# Tuning a nanobody against a STAS domain protein

The target is a STAS domain-containing protein from Nitrospiria, possibly represented here by a single domain. The site is a helical surface mixing hydrophobic, polar and acidic side chains, and the binder is a 113-residue nanobody.

Target sequence: MYCEQRVRNGTTILECFGRFDETDTNQFVQTLEQLQGQGIRDIILNLSPVYYLDPKVVNLLIFAQQFIQANAGTISLVSPLSSVRNELIRGNIHNTIPTFESLYDAMHRPHSAYAECSS

Starting nanobody: QVQLQESGGGLVQPGGSLRLSCAASGTTDSNYLMGWYRQAPGKERELVASINSLGFTLYAESVEGRFTISRDNVKNTLYLQMNSLKPEDTAMYYCRDFRNNSWGQGTQVTVSS

Here is the predicted structure of the unmutated complex.
């Protein structure tokens, strides 16, 4: 697996490519530590370029959320409609971490739109 | 404020076992996410294992199947059972409370003949 850190409109995005399996655990945790050391609290983890996700990675995603939340941060996911999404659903990630079908949706959260609809 | 104190390190031969303990004291609500890290000379500190309040665990690939993290909520103590120890496991081991960002002072584990 290969990950790139990007900043778009002030939002930090971690884009991951290829196969995401248990052999990526140490590198992924080191990436989280680096983001924390940079003072970055809020991230979008974009998994749309990932074409395979090992069931054991579910535990790593749970850790990532707890790691970020421990410092008052937020994490959201972008996941494609694929076998990758099925593994996330099987691990109950969609009910644990805010999950979106596209990066655009993750970056344009409907918080303000919800308030307008309620009025 | 949480204070963490590790114990149980020492010198052991390859293939041996040790159990590390981390006693937590201070304010009453500190069991959200806890973990063990290690740092060998000349290397970066790395996560060895973590456990959350629901019992979900995460292990580094290098220790999976050999190490077991657990906690005793009555004693407010975190454990790391280390079996089948290798020279590569030689390091200073640290306990971490992620919510309070608190670290212990560490306990040395040395695996050598």

Every structure and outcome here is computed, not measured. Residues are numbered sequentially along each chain, without an antibody numbering scheme. Each round mutates the nanobody and is compared with the running best, initially the starting design.

## Round 1: F56N and R99S

The binder's Phe56 (CDR2) grazes target Asn59, and its Arg99 (CDR3) grazes target Ala70. Are F56N and R99S together expected to enhance or reduce affinity?

Prediction: Enhance it, so the pair becomes the running best. Asn56 lightly touches target Ile62, while Ser99 stays beside Ala70. Smaller polar residues may suit these edge positions, but such faint contacts explain little, and neither mutation can be credited alone.

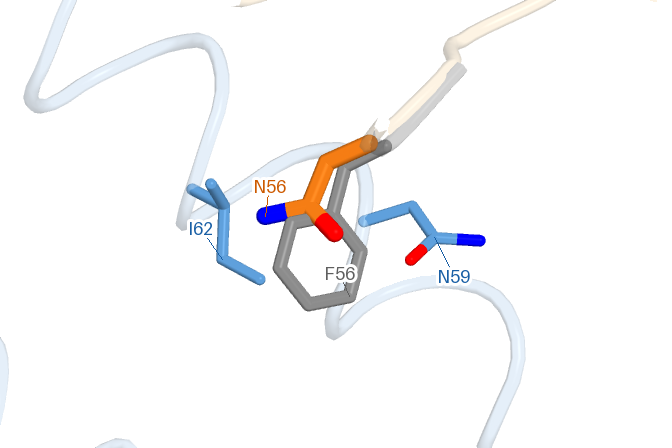
F56N near target Asn59 and Ile62, with the old side chain gray, the new one orange and target residues blue. Dashes in these pictures mark polar contacts in a single prediction; the text goes by what most predictions agree on, which may be fewer bonds.

## Round 2: L33R, N52T and S99D

The binder's Leu33 (CDR1) rests against target Phe63 and Gln66, Asn52 (CDR2) meets Gln66, and Ser99 brushes Ala70. How would you classify the predicted effect of L33R, N52T and S99D: enhancing, reducing or neutral?

Prediction: Strongly reducing. No reliable complex emerges. Placing charged arginine against an aromatic patch is a plausible cause, though the other mutations may contribute.

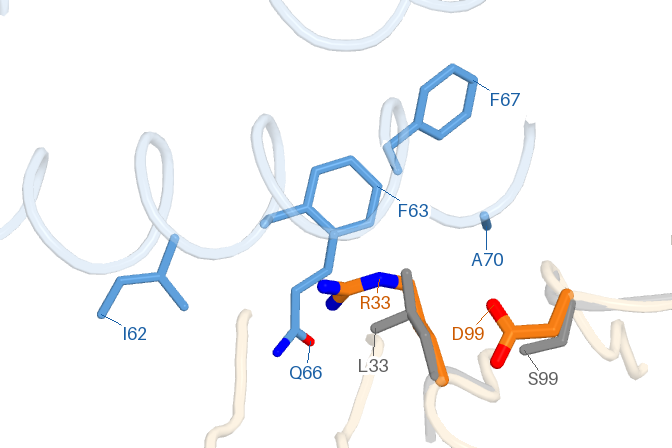
L33R and S99D overlaid on the earlier pose, near target Phe63, Gln66 and Ala70.

## Round 3: L33D, Y59R and S99R

Binder Leu33 contacts target Phe63 and Gln66, while binder Tyr59 (CDR2) and Ser99 only skim target Thr25 and Ala70, respectively. Are L33D, Y59R and S99R likely to make the nanobody stickier?

Prediction: No, likely far less sticky. Its placement becomes uncertain. Of the three new charges, Asp33 replaces the most substantial contact, making it the leading suspect.

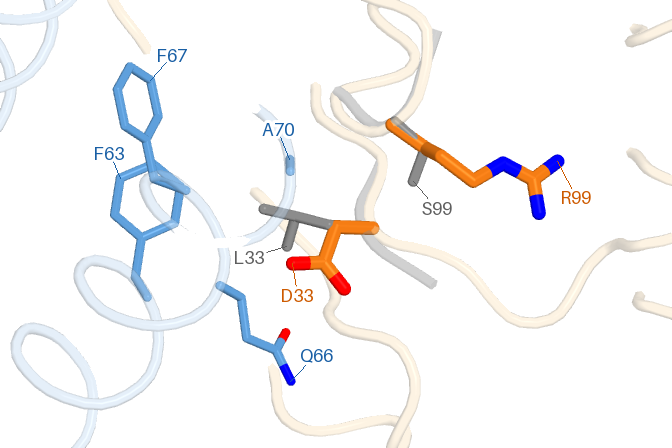
L33D and S99R overlaid on the earlier pose, near target Phe63, Gln66 and Ala70.

## Round 4: L33P and S50A

The binder's Leu33 and Ser50 (CDR2) both lie against target Phe63, and Leu33 also meets Gln66. Would a variant with L33P and S50A be preferred over the running best for engaging the target?

Prediction: No, the running best is expected to bind much better. The variant has no dependable binding arrangement. Proline may distort the backbone, and alanine removes a hydroxyl, but their effects cannot be separated.

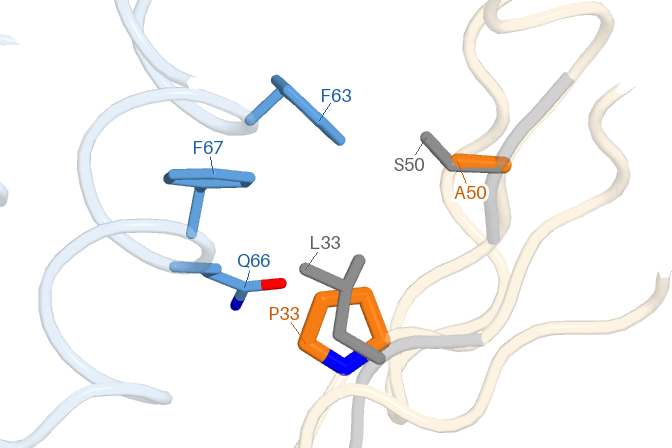
L33P and S50A overlaid on the earlier pose, near target Phe63, Gln66 and Phe67.

## Round 5: L33D

Binder Leu33 offers a hydrophobic surface to target Phe63 and Gln66. True or false: L33D alone weakens predicted binding.

Prediction: True, and severely. No credible docking remains. Aspartate is short and costly to strip of water, which probably makes it a poor neighbor for Phe63. This mutation alone could account for round 3.

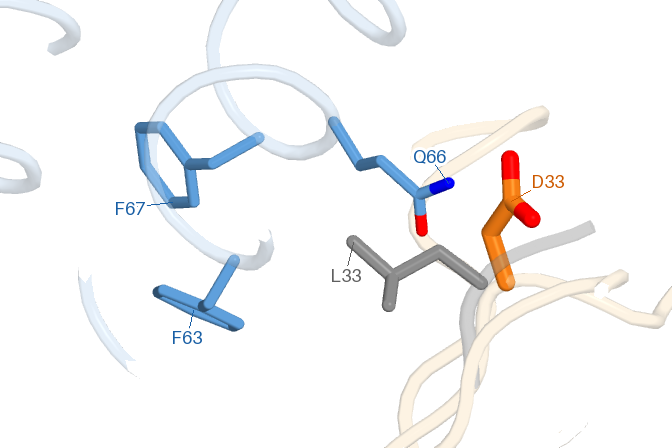
L33D overlaid on the earlier pose, near target Phe63, Gln66 and Phe67.

## Round 6: L33A and R96K

Binder Leu33 touches target Phe63 and Gln66. Binder Arg96 (CDR3) forms a salt bridge with target Glu33 and a hydrogen bond with target Gln36. Are L33A and R96K bad news for predicted binding?

Prediction: Yes, it suffers badly, and the complex is poorly defined. Alanine gives up hydrophobic bulk, while lysine keeps the charge but lacks arginine's reach and hydrogen-bonding geometry. Either could be responsible.

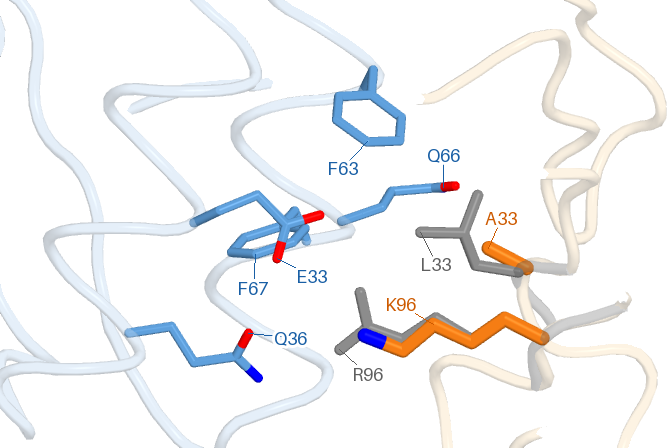
L33A and R96K overlaid on the earlier pose, near target Glu33, Gln36, Phe63 and Gln66.

## Round 7: Y32W, R96L and N101Q

Binder Tyr32 (CDR1) brushes target Gln66 and Gln69, Arg96 engages target Glu33 and Gln36, and Asn101 (CDR3) grazes Gln36. Are Y32W, R96L and N101Q expected to raise or lower affinity?

Prediction: Lower it sharply, leaving no trustworthy interface. Leucine can form neither of Arg96's polar bonds, a likely cost, although the two peripheral mutations may also matter.

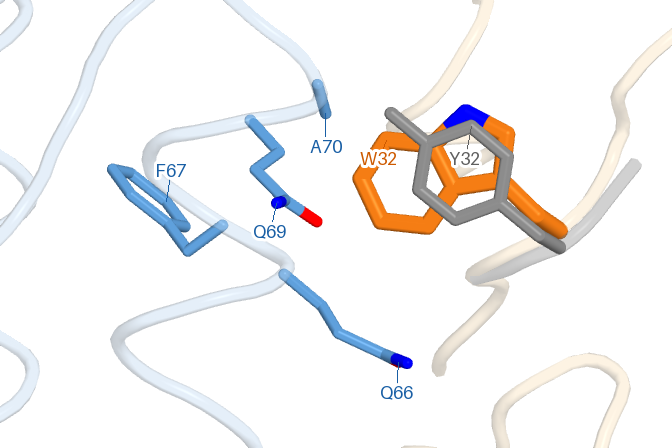
Y32W overlaid on the earlier pose, near target Gln66, Phe67, Gln69 and Ala70.

## Round 8: Y32N, M34L and N52S

Binder Tyr32 skims target Gln66 and Gln69, Met34 (CDR1) has no consistent target contact, and Asn52 lies against Gln66. Classify the predicted effect of Y32N, M34L and N52S on affinity.

Prediction: Reducing, though less drastically than in the preceding round. Neither Asn32 nor Leu34 holds a contact, and Ser52 only just reaches Gln66. The shorter side chains at 32 and 52 may leave that glutamine less well supported.

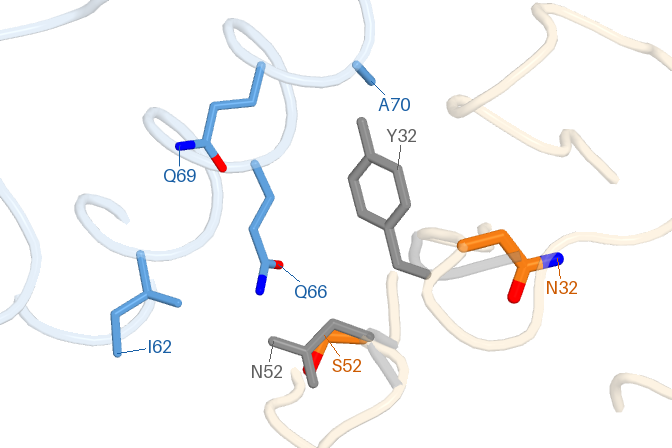
N52S and Y32N near target Ile62, Gln66, Gln69 and Ala70.

## Round 9: Y32L and L33P

Binder Tyr32 lightly meets target Gln66 and Gln69, while Leu33 sits against Phe63 and Gln66. Are Y32L and L33P likely to give a stickier binder?

Prediction: No, likely a much less sticky one, with no settled position on the target. Proline at 33 recurs from round 4, suggesting that it disturbs this contact, though it is never tested alone.

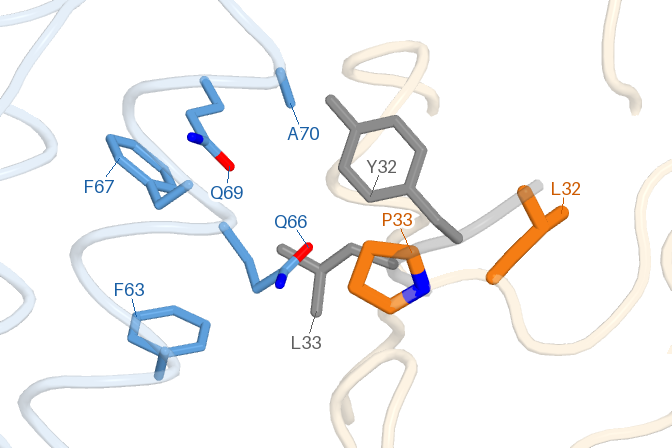
L33P and Y32L near target Phe63, Gln66, Phe67 and Gln69.

## Round 10: L58T, R96E and F98L

Binder Leu58 (CDR2) nestles among target Thr25, Asn59, Leu60 and Phe63. Binder Arg96 bonds to target Glu33 and Gln36, and Phe98 (CDR3) meets target Phe63 and Phe67. Would L58T, R96E and F98L be favored over the running best?

Prediction: No, the running best is expected to bind far better. The variant's docking is unresolved. Two hydrophobic contacts shrink while a salt bridge gives way to like charges, and any of these could hurt.

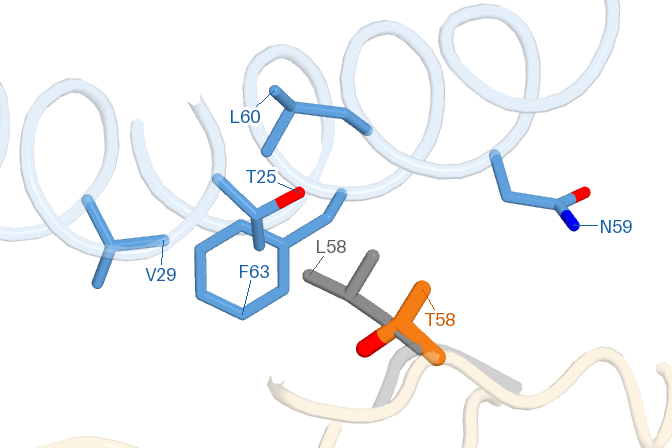
L58T overlaid on the earlier pose, near target Thr25, Asn59, Leu60 and Phe63.

## Round 11: T57R

Binder Thr57 (CDR2) makes glancing contact with target Asn59. True or false: T57R weakens predicted binding.

Prediction: False; it hardly shifts, and the running best stays. Arg57 makes the same faint contact. The side chain probably faces solvent, where extra length and charge matter little.

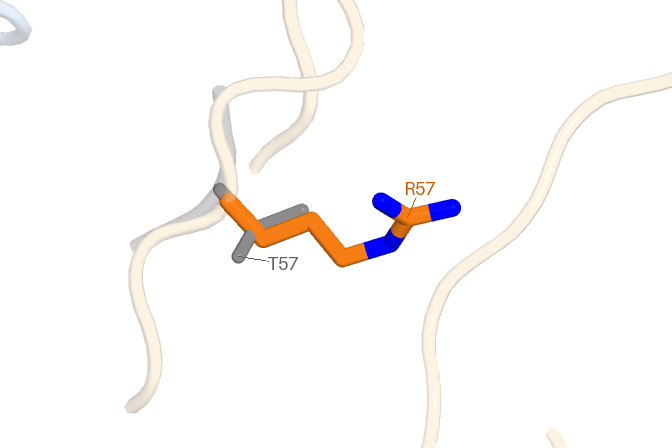
T57R, with no target residue close enough to be drawn.

## Round 12: L33F

Binder Leu33 leans on target Phe63 and Gln66. Does L33F spell trouble for predicted binding?

Prediction: No, binding is expected to rise, and this variant becomes the running best. Phe33 keeps both contacts and adds target Phe67. Its broader, nonpolar ring probably covers the aromatic patch more fully than leucine does.

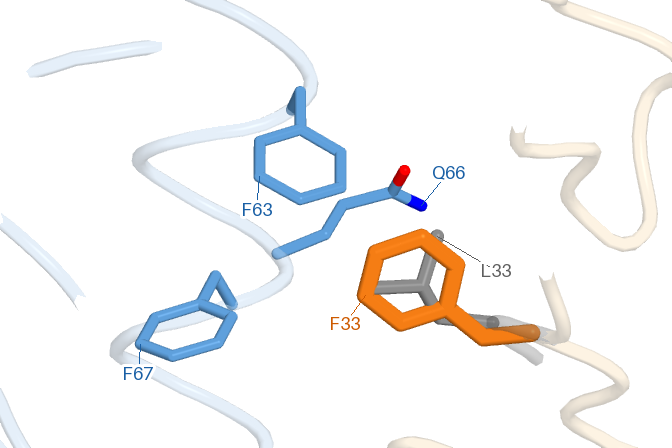
L33F near target Phe63, Gln66 and Phe67.

## Round 13: F33Y

Binder Phe33 now contacts target Phe63, Gln66 and Phe67. Is F33Y expected to strengthen or weaken affinity?

Prediction: Weaken it greatly. No convincing complex forms. Tyrosine adds only a hydroxyl, so the site may lack either room or a hydrogen-bond partner for it. Being aromatic is apparently not enough.

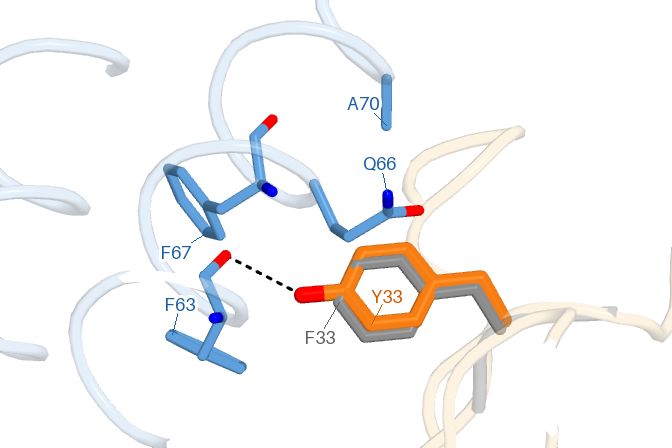
F33Y near target Phe63, Gln66, Phe67 and Ala70.

## Round 14: L58S

Binder Leu58 fits against target Thr25, Asn59, Leu60 and Phe63. Is the predicted effect of L58S enhancing, reducing or neutral?

Prediction: Strongly reducing. The nanobody cannot be placed reliably. Small, polar serine probably leaves a gap beside Leu60 and Phe63, and this single mutation shows that position 58 matters in its own right.

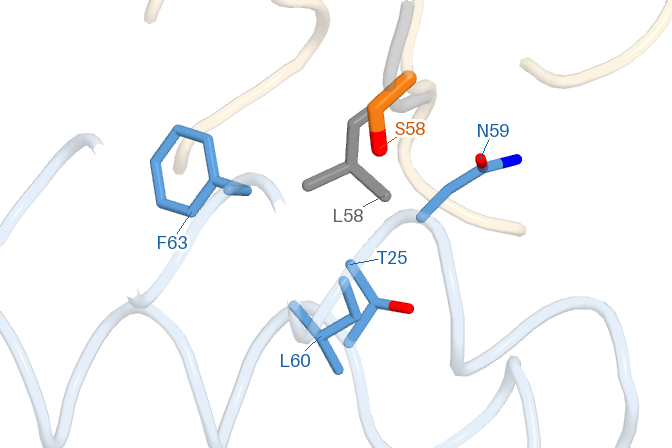
L58S overlaid on the earlier pose, near target Thr25, Asn59, Leu60 and Phe63.

## Round 15: L58R and F98V

Binder Leu58 touches target Thr25, Asn59, Leu60 and Phe63, while Phe98 spans target Phe63 and Phe67. Are L58R and F98V likely to increase stickiness?

Prediction: No, they likely reduce it drastically, leaving the interface uncertain. Arginine brings charge to a partly hydrophobic niche, and valine has less reach than phenylalanine. Both may loosen the fit around Phe63.

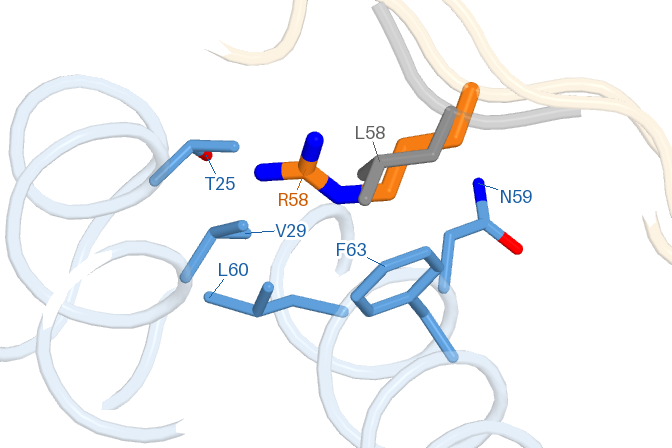
L58R overlaid on the earlier pose, near target Thr25, Asn59, Leu60 and Phe63.

## Round 16: S50L

Binder Ser50 sits directly against target Phe63. Would S50L be preferred over the running best for engaging the target?

Prediction: No, the running best is expected to bind much better. The variant finds no dependable fit. Although leucine suits an aromatic neighbor chemically, it may be too bulky here, and serine's hydroxyl may also matter.

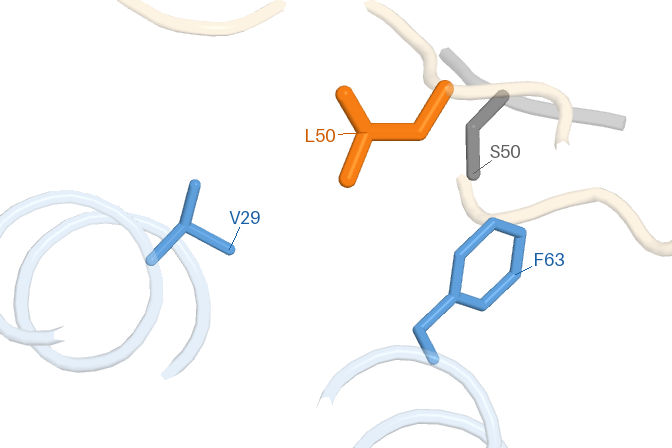
S50L near target Val29 and Phe63.

## Round 17: F33E

Binder Phe33 lies across target Phe63, Gln66 and Phe67. True or false: F33E gives a weaker predicted binder.

Prediction: True, a far weaker one, with no credible bound arrangement. Glutamate is longer than the aspartate of round 5, but probably carries the same penalty for burying charge against phenylalanines.

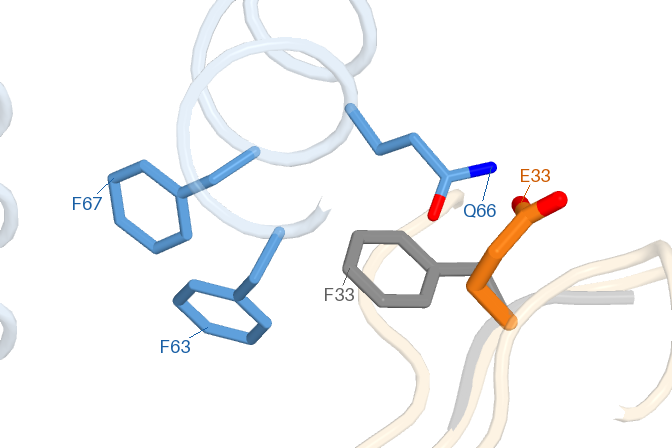
F33E overlaid on the earlier pose, near target Phe63, Gln66 and Phe67.

## Round 18: D29N, N52H and S99N

Binder Asp29 (CDR1) has no steady target contact, Asn52 touches and hydrogen-bonds to target Gln66, and Ser99 grazes target Ala70. Are D29N, N52H and S99N bad news for predicted binding?

Prediction: No, it improves, and all three are carried forward. Asn29 stays clear of the target, and Asn99 still grazes Ala70. His52 rests against Gln66 without the hydrogen bond, while binder Asn56 now bonds to Gln66 and presses against target Ile62. This rearrangement may outweigh a new like-charge approach between binder Glu64 and target Glu22, but no single mutation can take the credit.

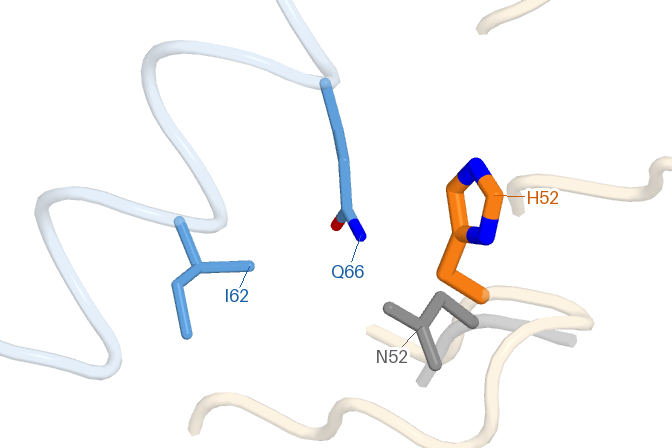
N52H near target Ile62 and Gln66.

## The resulting design

The round 18 variant is the best overall. It differs from the start by D29N, L33F, N52H, F56N and R99N, and is predicted to bind far better, with a confidently modelled interface.

Final nanobody: QVQLQESGGGLVQPGGSLRLSCAASGTTNSNYFMGWYRQAPGKERELVASIHSLGNTLYAESVEGRFTISRDNVKNTLYLQMNSLKPEDTAMYYCRDFNNNSWGQGTQVTVSS

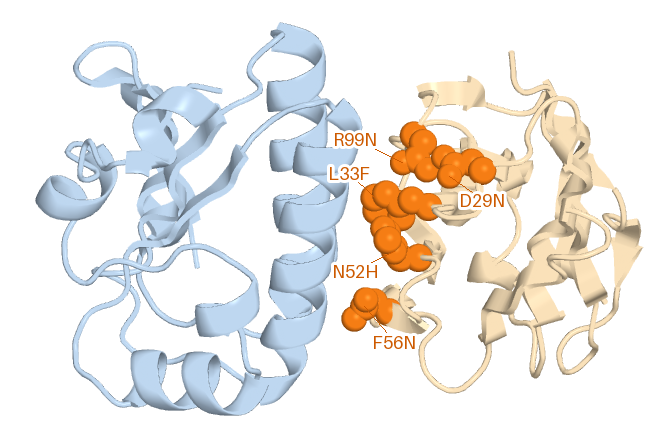
The final complex, with the target pale blue, the binder pale orange and side chains that differ from the start as orange spheres.

## What this target wants from a binder

The predictions favor close hydrophobic packing around target Phe63 and Phe67. Binder position 33 does best with phenylalanine, accepts leucine, and fares badly with tyrosine or acidic residues. Leucine is favored at 58 and small serine at 50. Binder Phe98 and framework Leu47 complete the cluster, though Phe98 is changed only in combinations and Leu47 is untested.

Polar contacts surround this core. Binder Arg96 pairs with target Glu33 and Gln36, and every variant replacing it fares poorly, albeit alongside other mutations. Binder Tyr37 also hydrogen-bonds to target Glu33, and binder Glu44 to target Gln30. His52 and Asn56 of the binder together engage target Gln66.

Binder positions 57 and 99 appear more forgiving, while the closeness of binder Glu61 and Glu64 to target Glu22 remains an untested liability. Above all, the predictions argue against charge or a hydroxyl at 33, a small polar residue at 58, and extra bulk at 50.